Client: The target is a DUF465 domain-containing protein from Undibacterium, possibly just one domain of it, and the binder is a nanobody.

Target sequence: MSISLLSHALEKECPELAEKIAMLRKDDPHFVRLLAAHDEVDSQITSDEAGTRQRLDDATLQQLKLRRCQLKDELYKIASNGSGNPCS

Starting nanobody: QVQLVESGGGLVQAEGSLRLSCLVSGDISRFFIEGWYRQAPGKQREFVARIYFNGNIAYADSVRGRFTISKDNSKKTLYLQMGSLQPEDTAVYYCRLASWGLYWGQGTQVTVSS

Here is the predicted structure of the unmutated complex.
Amino acid sequence: MSISLLSHALEKECPELAEKIAMLRKDDPHFVRLLAAHDEVDSQITSDEAGTRQRLDDATLQQLKLRRCQLKDELYKIASNGSGNPCS
Amino acid sequence: QVQLVESGGGLVQAEGSLRLSCLVSGDISRFFIEGWYRQAPGKQREFVARIYFNGNIAYADSVRGRFTISKDNSKKTLYLQMGSLQPEDTAVYYCRLASWGLYWGQGTQVTVSS
């Protein structure tokens, strides 16, 4: 798993959380596992949209997109100390 | 919190069959992607098969038609039925589950002799 994929995406969306995210990636095994789950789901979606892997049916793709959103929301909650609102 | 234990590996002759099991501690119904990966000596870990939560299944081209992935939620177990085994199927096989985290098993060795 590339260390830079999701952390770059989160840092771009919420630059004020960048230092906290860097700390969590080093110190919190739960955050690391959750980040890896997000990356796995994102990889499945991205590969399908690029046409570089076996094609997913529409129902599976939509389920994965929902799960990616849910995983991202949970990552933001942890990084923001439970504020619950992602950066705009 | 979640632990995965693979079993069922071993030494088998070419054209033989094996059934791998992955016992999940915890609630298996909360996983969105369940799958098997393998790593042969000197190679990178590669995808073998996966089940999505809606029951859809994907296989690597190298195993399509020979391997069958399935799960039994009541036994908290993910399975890989491997048939028509060939020496190139020799690898450590890992189960992998994704939900609110990504979890790997410790692996089980499969060795296919010619």
């Amino acid at each position: 798993m590339s260390i830079s994929l999701l952390s770059h995406a989160l840092e771009k969306e919420c630059p004020e959380l960048a230092e906290k995210i860097a700390m969590l990636r080093k110190d919190d095994p739960h955050f690391v596992r959750l980040l890896a789950a997000h990356d796995e789901v994102d990889s499945q979606i991205t590969s399908d949209e690029a046409g570089t892997r076996q094609r997913l049916d529409d129902a599976t793709l939509q389920q994965l997109k929902l799960r990616r959103c849910q995983l991202k929301d949970e990552l933001y909650k942890i990084a923001s100390n439970g504020s619950g609102n992602p950066c705009s | 919190q979640v632990q995965l234990v693979e079993s069922g590996g071993g030494l088998v002759q070419a054209e033989g069959s094996l059934r791998l099991s992955c016992l999940v501690s915890g609630d298996i119904s909360r996983f969105f992607i369940e799958g098997w990966y393998r790593q042969a000596p000197g190679k990178q870990r590669e995808f073998v098969a996966r089940i999505y939560f809606n029951g859809n299944i994907a296989y690597a081209d190298s195993v399509r038609g020979r391997f069958t992935i399935s799960k039994d939620n009541s036994k908290k177990t993910l399975y890989l039925q491997m048939g028509s085994l060939q020496p190139e199927d020799t690898a450590v096989y890992y189960c992998r589950l994704a939900s609110w985290g990504l979890y790997w098993g410790q692996g089980t060795q499969v060795t296919v002799s010619s």

Where is the site?

Consultant: It spans the target's helical residues from R33 to Q44 and T60 to L71, plus the loop from R53 to D57. Numbering is sequential along each chain, with no antibody scheme. All structures and binding outcomes here are computed, not measured.

Client: What do S99Y and G101Y do in the nanobody's CDR3?

Consultant: The design is inferior by the score. Two small residues become bulky aromatics, but neither this nanobody nor the original docks reliably, so contacts cannot explain the difference.

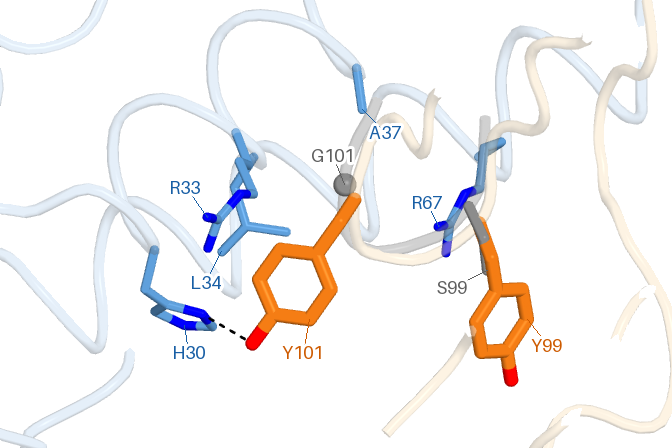
G101Y and S99Y near target H30, R33, L34, A37 and R67, with old side chains gray, new ones orange and target residues blue. Here and below, any dashes link polar atoms that lie close in one sampled model; only those that persist from model to model count as bonds in the text.

Client: And N56Q in CDR2 with L102W in CDR3?

Consultant: Predicted binding is reduced. A longer amide and a large ring leave the placement uncertain, and their effects cannot be separated.

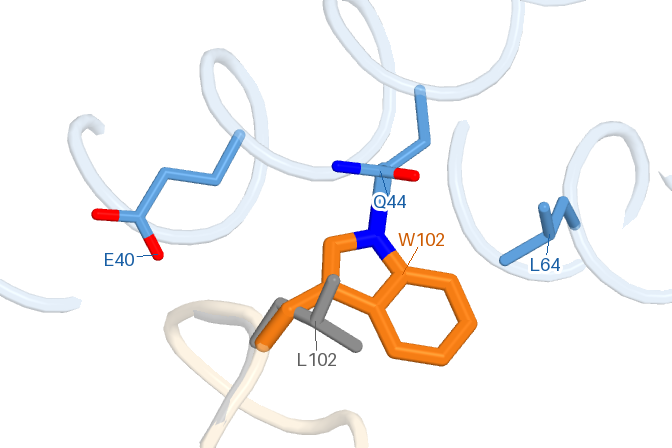
L102W near target E40, Q44 and L64, with the old binder laid onto the new pose.

Client: What about Y103H alone, in CDR3?

Consultant: It is a poorer predicted binder than the start. The ring becomes smaller and more polar, with no trustworthy complex to show why that matters.

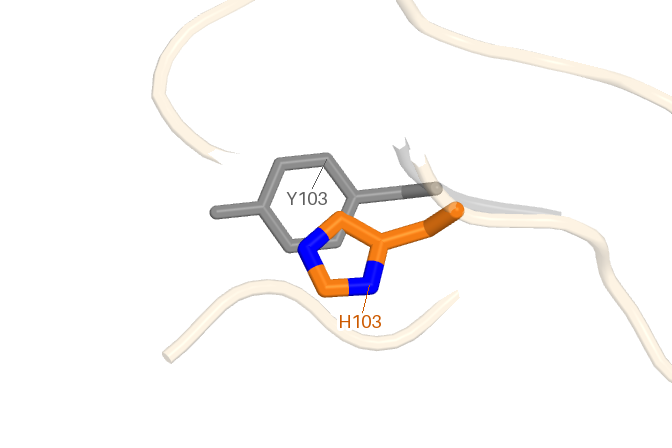
Y103H, with the old binder laid onto the new pose and no target residue close enough to draw.

Client: Suppose N56Y comes with W100M and Y103E.

Consultant: That combination is computed to be unfavorable. CDR2 gains an aromatic and CDR3 loses two, while the binding mode stays unresolved.

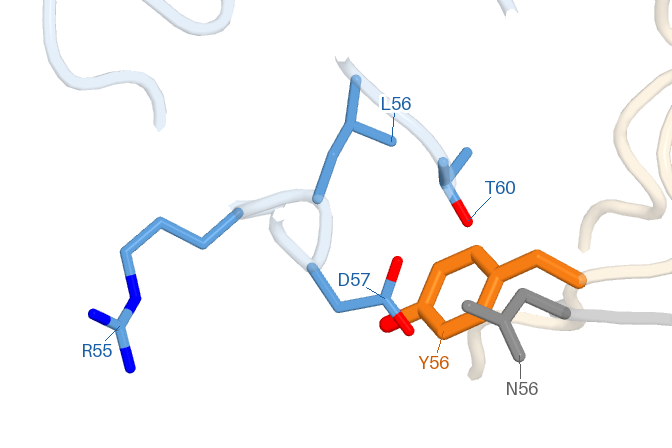
N56Y near target R55, L56, D57 and T60.

Client: How do two lysines fare, R50K in CDR2 and L102K in CDR3?

Consultant: They are predicted to weaken binding. One preserves a positive charge and the other adds one, but no partners can be assigned dependably.

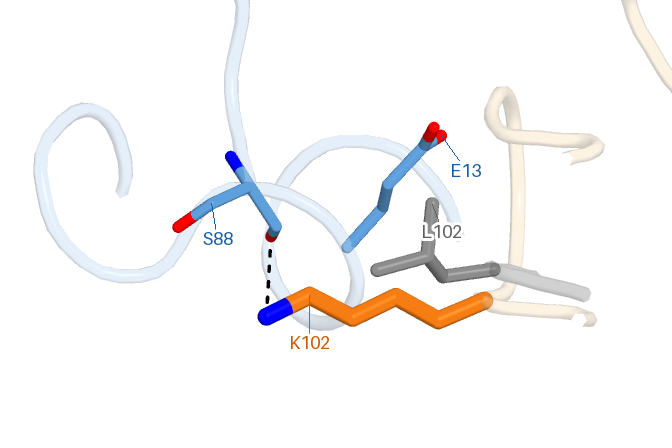
L102K near target E13 and S88, with the old binder laid onto the new pose.

Client: What of F32D in CDR1 with N56T?

Consultant: By the score, it is inferior. An acid replaces a hydrophobic ring and a hydroxyl replaces an amide, again without a settled orientation.

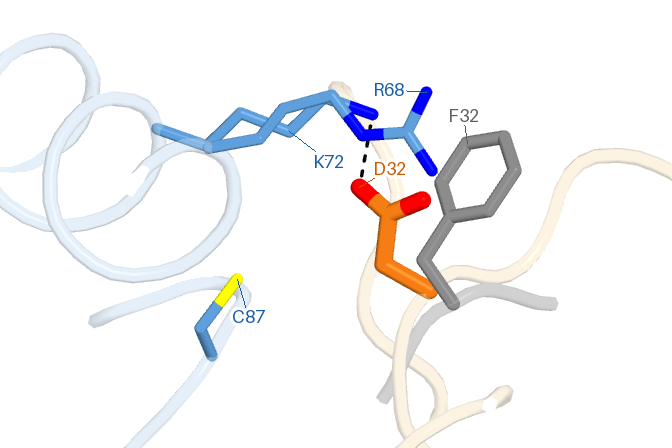
F32D near target R68, K72 and C87, with the old binder laid onto the new pose.

Client: And F32V with Y103M?

Consultant: Predicted binding is reduced here too. Both aromatics give way to nonaromatic hydrophobic side chains, and the docking is too doubtful to interpret. The start remains the working design.

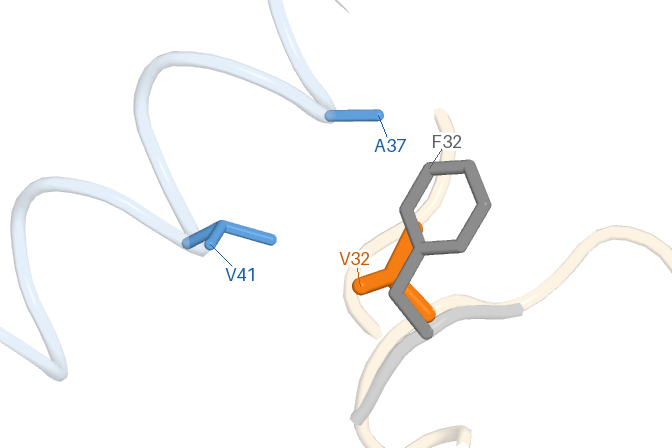
F32V near target A37 and V41, with the old binder laid onto the new pose.

Client: What happens with A58H in CDR2 and R96S in CDR3?

Consultant: This is a better predicted binder, and it becomes the working design. The complex now has a credible arrangement, with the binder's H58 lying against target Q54 and L56. A histidine ring offers that loop more surface than alanine can. The binder's S96 makes no lasting target contact, though removing a long, charged arginine might help indirectly. Neither swap can take sole credit.

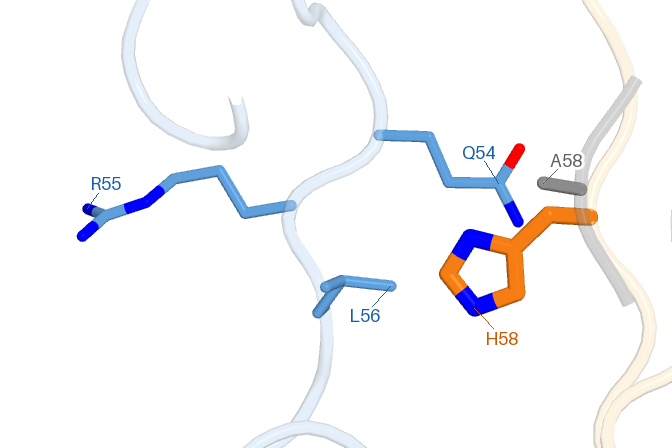
A58H near target Q54, R55 and L56.

Client: What does N54Q do in CDR2?

Consultant: It is predicted to weaken binding sharply. The binder's N54 hydrogen-bonds to target T60, whereas with glutamine the whole placement becomes unreliable. The amide is the same but sits one carbon farther out, which suggests a tight distance requirement. N54 stays.

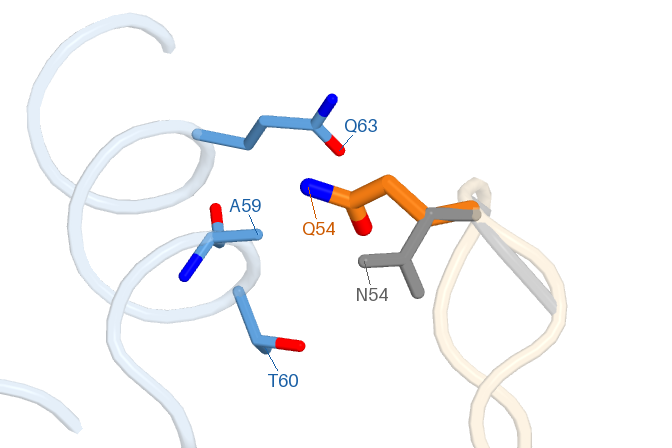
N54Q near target A59, T60 and Q63, with the variant laid onto the earlier design's pose.

Client: And the same extension at binder position 56, N56Q alone?

Consultant: Predicted binding is greatly improved, so this is the new working design. Asparagine hydrogen-bonds to target D57 and T60. Glutamine keeps the T60 bond, bonds to the backbone of target R55 and D57, and rests against L56 and D57. The binder's H58 also gains a bond to that R55 backbone.

The extra reach probably lets the amide, both a donor and an acceptor, engage the loop's main chain. Its earlier pairing with L102W, in a nanobody lacking H58 and S96, shows how much a result can depend on context.

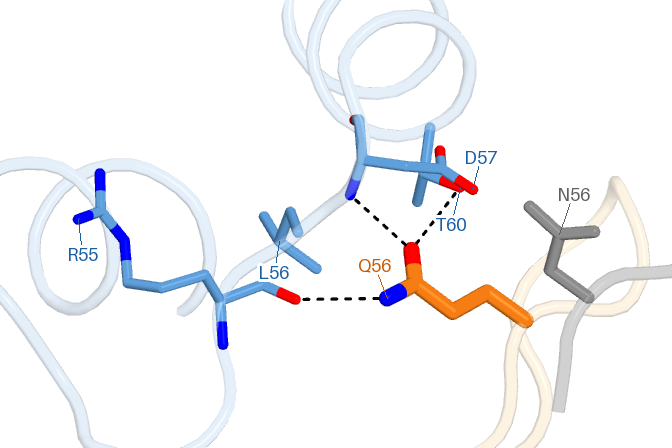
N56Q near target R55, L56, D57 and T60.

Client: How does A98V in CDR3 compare?

Consultant: Predicted binding is essentially unchanged. Alanine has no consistent target contact, while the larger valine meets target A37 and E40. However, the binder's H58 loses its bond to the target's R55 backbone, perhaps offsetting the added packing. The swap is not kept.

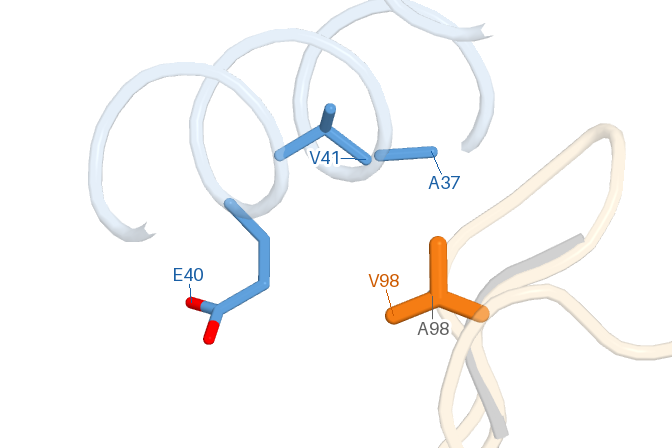
A98V near target A37, E40 and V41.

Client: What about two glycines, R30G in CDR1 and H58G?

Consultant: The pair is computed to be unfavorable. The binder's R30 sits near target R67, positive beside positive, and glycine replaces that with a backbone hydrogen bond. But binder G58 only grazes target Q54, giving up histidine's packing against Q54 and L56 and its bond to the R55 backbone. The salt bridge from binder D61 to target R53 also goes. The loosened hold on the loop plausibly outweighs any charge relief.

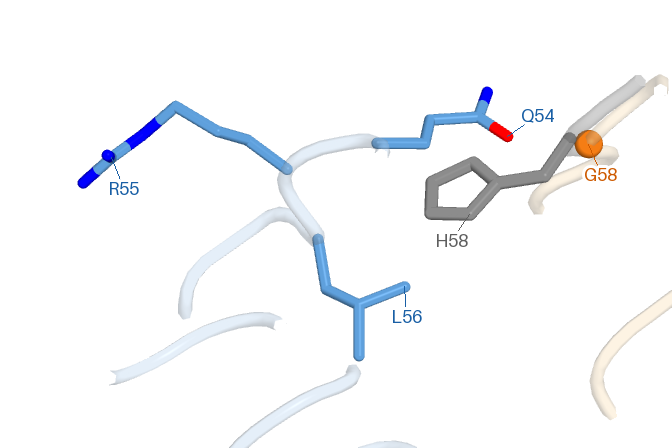
H58G near target Q54, R55 and L56.

Client: What do R30D, Q56E and W100F do together?

Consultant: They give a design inferior by the score. Binder D30 removes the like-charge pairing with target R67 but finds no stable partner. Binder F100 contacts target Q70 and L71, as tryptophan does.

Binder E56 retains the packing and the bonds to target T60 and the D57 backbone, but it puts a negative charge beside D57. Both binder positions 56 and 58 lose their bonds to the target's R55 backbone. Glutamate lacks glutamine's donor group, making it a likely culprit, though it is not isolated. The working design stands.

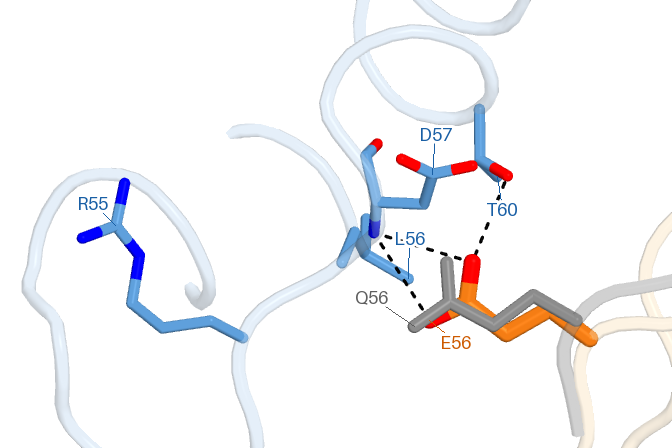
Q56E near target R55, L56, D57 and T60.

Client: And G101E, in CDR3?

Consultant: It makes a poorer predicted binder and is set aside. Glycine just brushes target R33, L34 and A37. Glutamate forms a salt bridge with target R33, hydrogen-bonds to H30 and lies against both and L34. The backbone of binder S99 also gains a bond to target R67.

Meanwhile, binder I33 loses contact with target L64, and binder H58 its bond to the target's R55 backbone. Those losses may not explain the result. Partly burying a charge or restricting a flexible glycine could also cost more than the new contacts return.

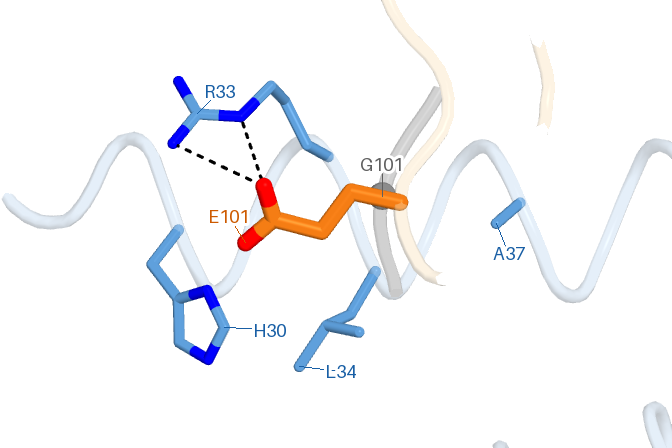
G101E near target H30, R33, L34 and A37.

Client: What if R30G and E34M in CDR1 accompany A98V?

Consultant: That design is superior by the score and becomes the working design. Binder G30 removes the positive charge near target R67. Neither it nor binder position 34, before or after the swap, holds a steady target contact, and binder V98 only skims target A37, E40 and V41.

The gains appear elsewhere: target R67 now bonds to the backbone of binder S99 and lies against binder W100. This comes despite the binder losing I33's contact with target L64 and H58's bond to the target's R55 backbone. Relieving repulsion may let R67 settle against CDR3, but R30G is never tested alone, and removing the charge at binder position 34 could also contribute.

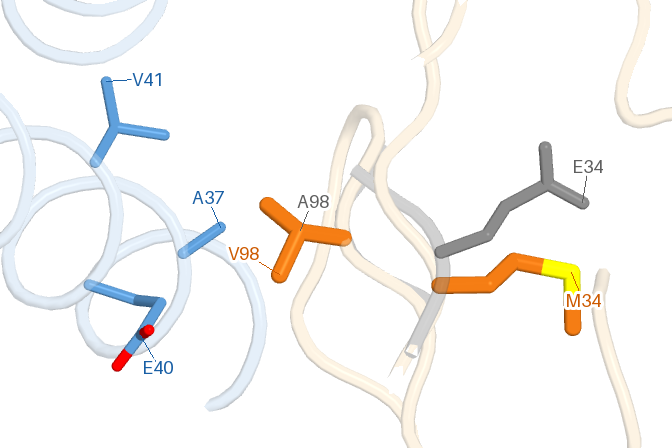
A98V and E34M, with target A37, E40 and V41.

Client: What about I57Q and Y59T in CDR2?

Consultant: The pair is computed to be about neutral and is not adopted. Binder position 57 has only glancing contact with target Q54 either way. Binder position 59 bonds to Q54 through its own backbone, which probably explains why threonine can stand in for tyrosine.

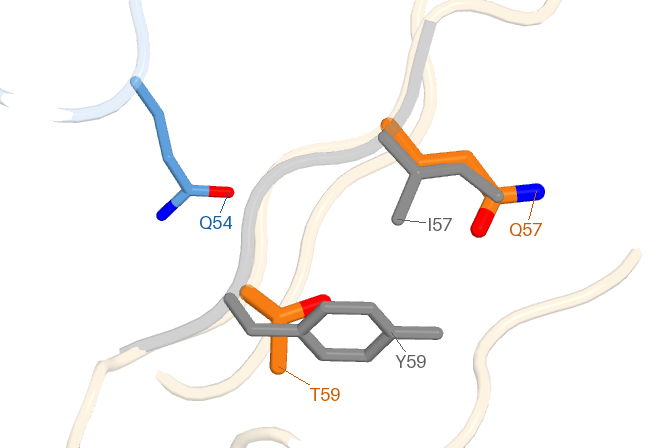
Y59T and I57Q near target Q54.

Client: Which design is best overall?

Consultant: The one carrying R30G, E34M, N56Q, A58H, R96S and A98V. It is a far better predicted binder than the start, with a confidently modelled interface.

Final nanobody: QVQLVESGGGLVQAEGSLRLSCLVSGDISGFFIMGWYRQAPGKQREFVARIYFNGQIHYADSVRGRFTISKDNSKKTLYLQMGSLQPEDTAVYYCSLVSWGLYWGQGTQVTVSS

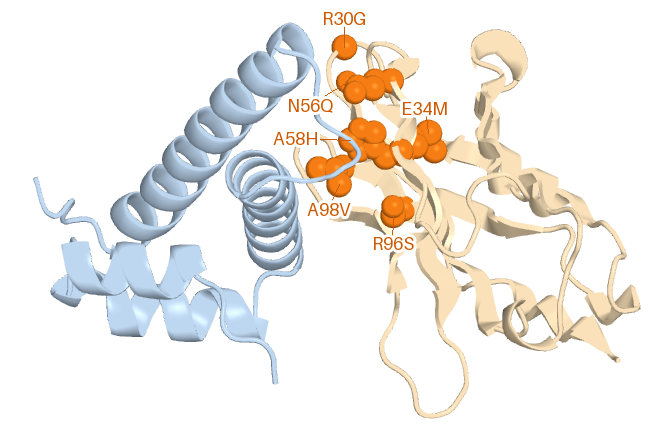
The final complex, with the target pale blue, the binder pale orange and side chains that differ from the start as orange spheres.

Client: So what does this target want from a binder?

Consultant: The predictions favor a precise polar fit around the target's loop and T60. The clearest evidence is for a short amide at binder position 54 and a longer, neutral one at 56. Binder H58 covers target Q54 and L56, while the framework's D61 pairs with target R53 and its R64 hydrogen-bonds to target Q54.

On the helices, binder Y37 and R50 give target E40 a hydrogen bond and a salt bridge. Binder Y52 and F53 supply aromatic surface across target Q44 to L64, although, like the framework residues, they are never varied. In CDR3, W100 covers target R67, Q70 and L71, L102 meets target R33, A36 and A37, and Y103 leans on R33.

The predictions argue against lengthening binder N54 or putting glutamate at binder position 101. Less directly, they disfavor an acid beside target D57, a positive charge beside target R67, and stripping the side chain from binder position 58.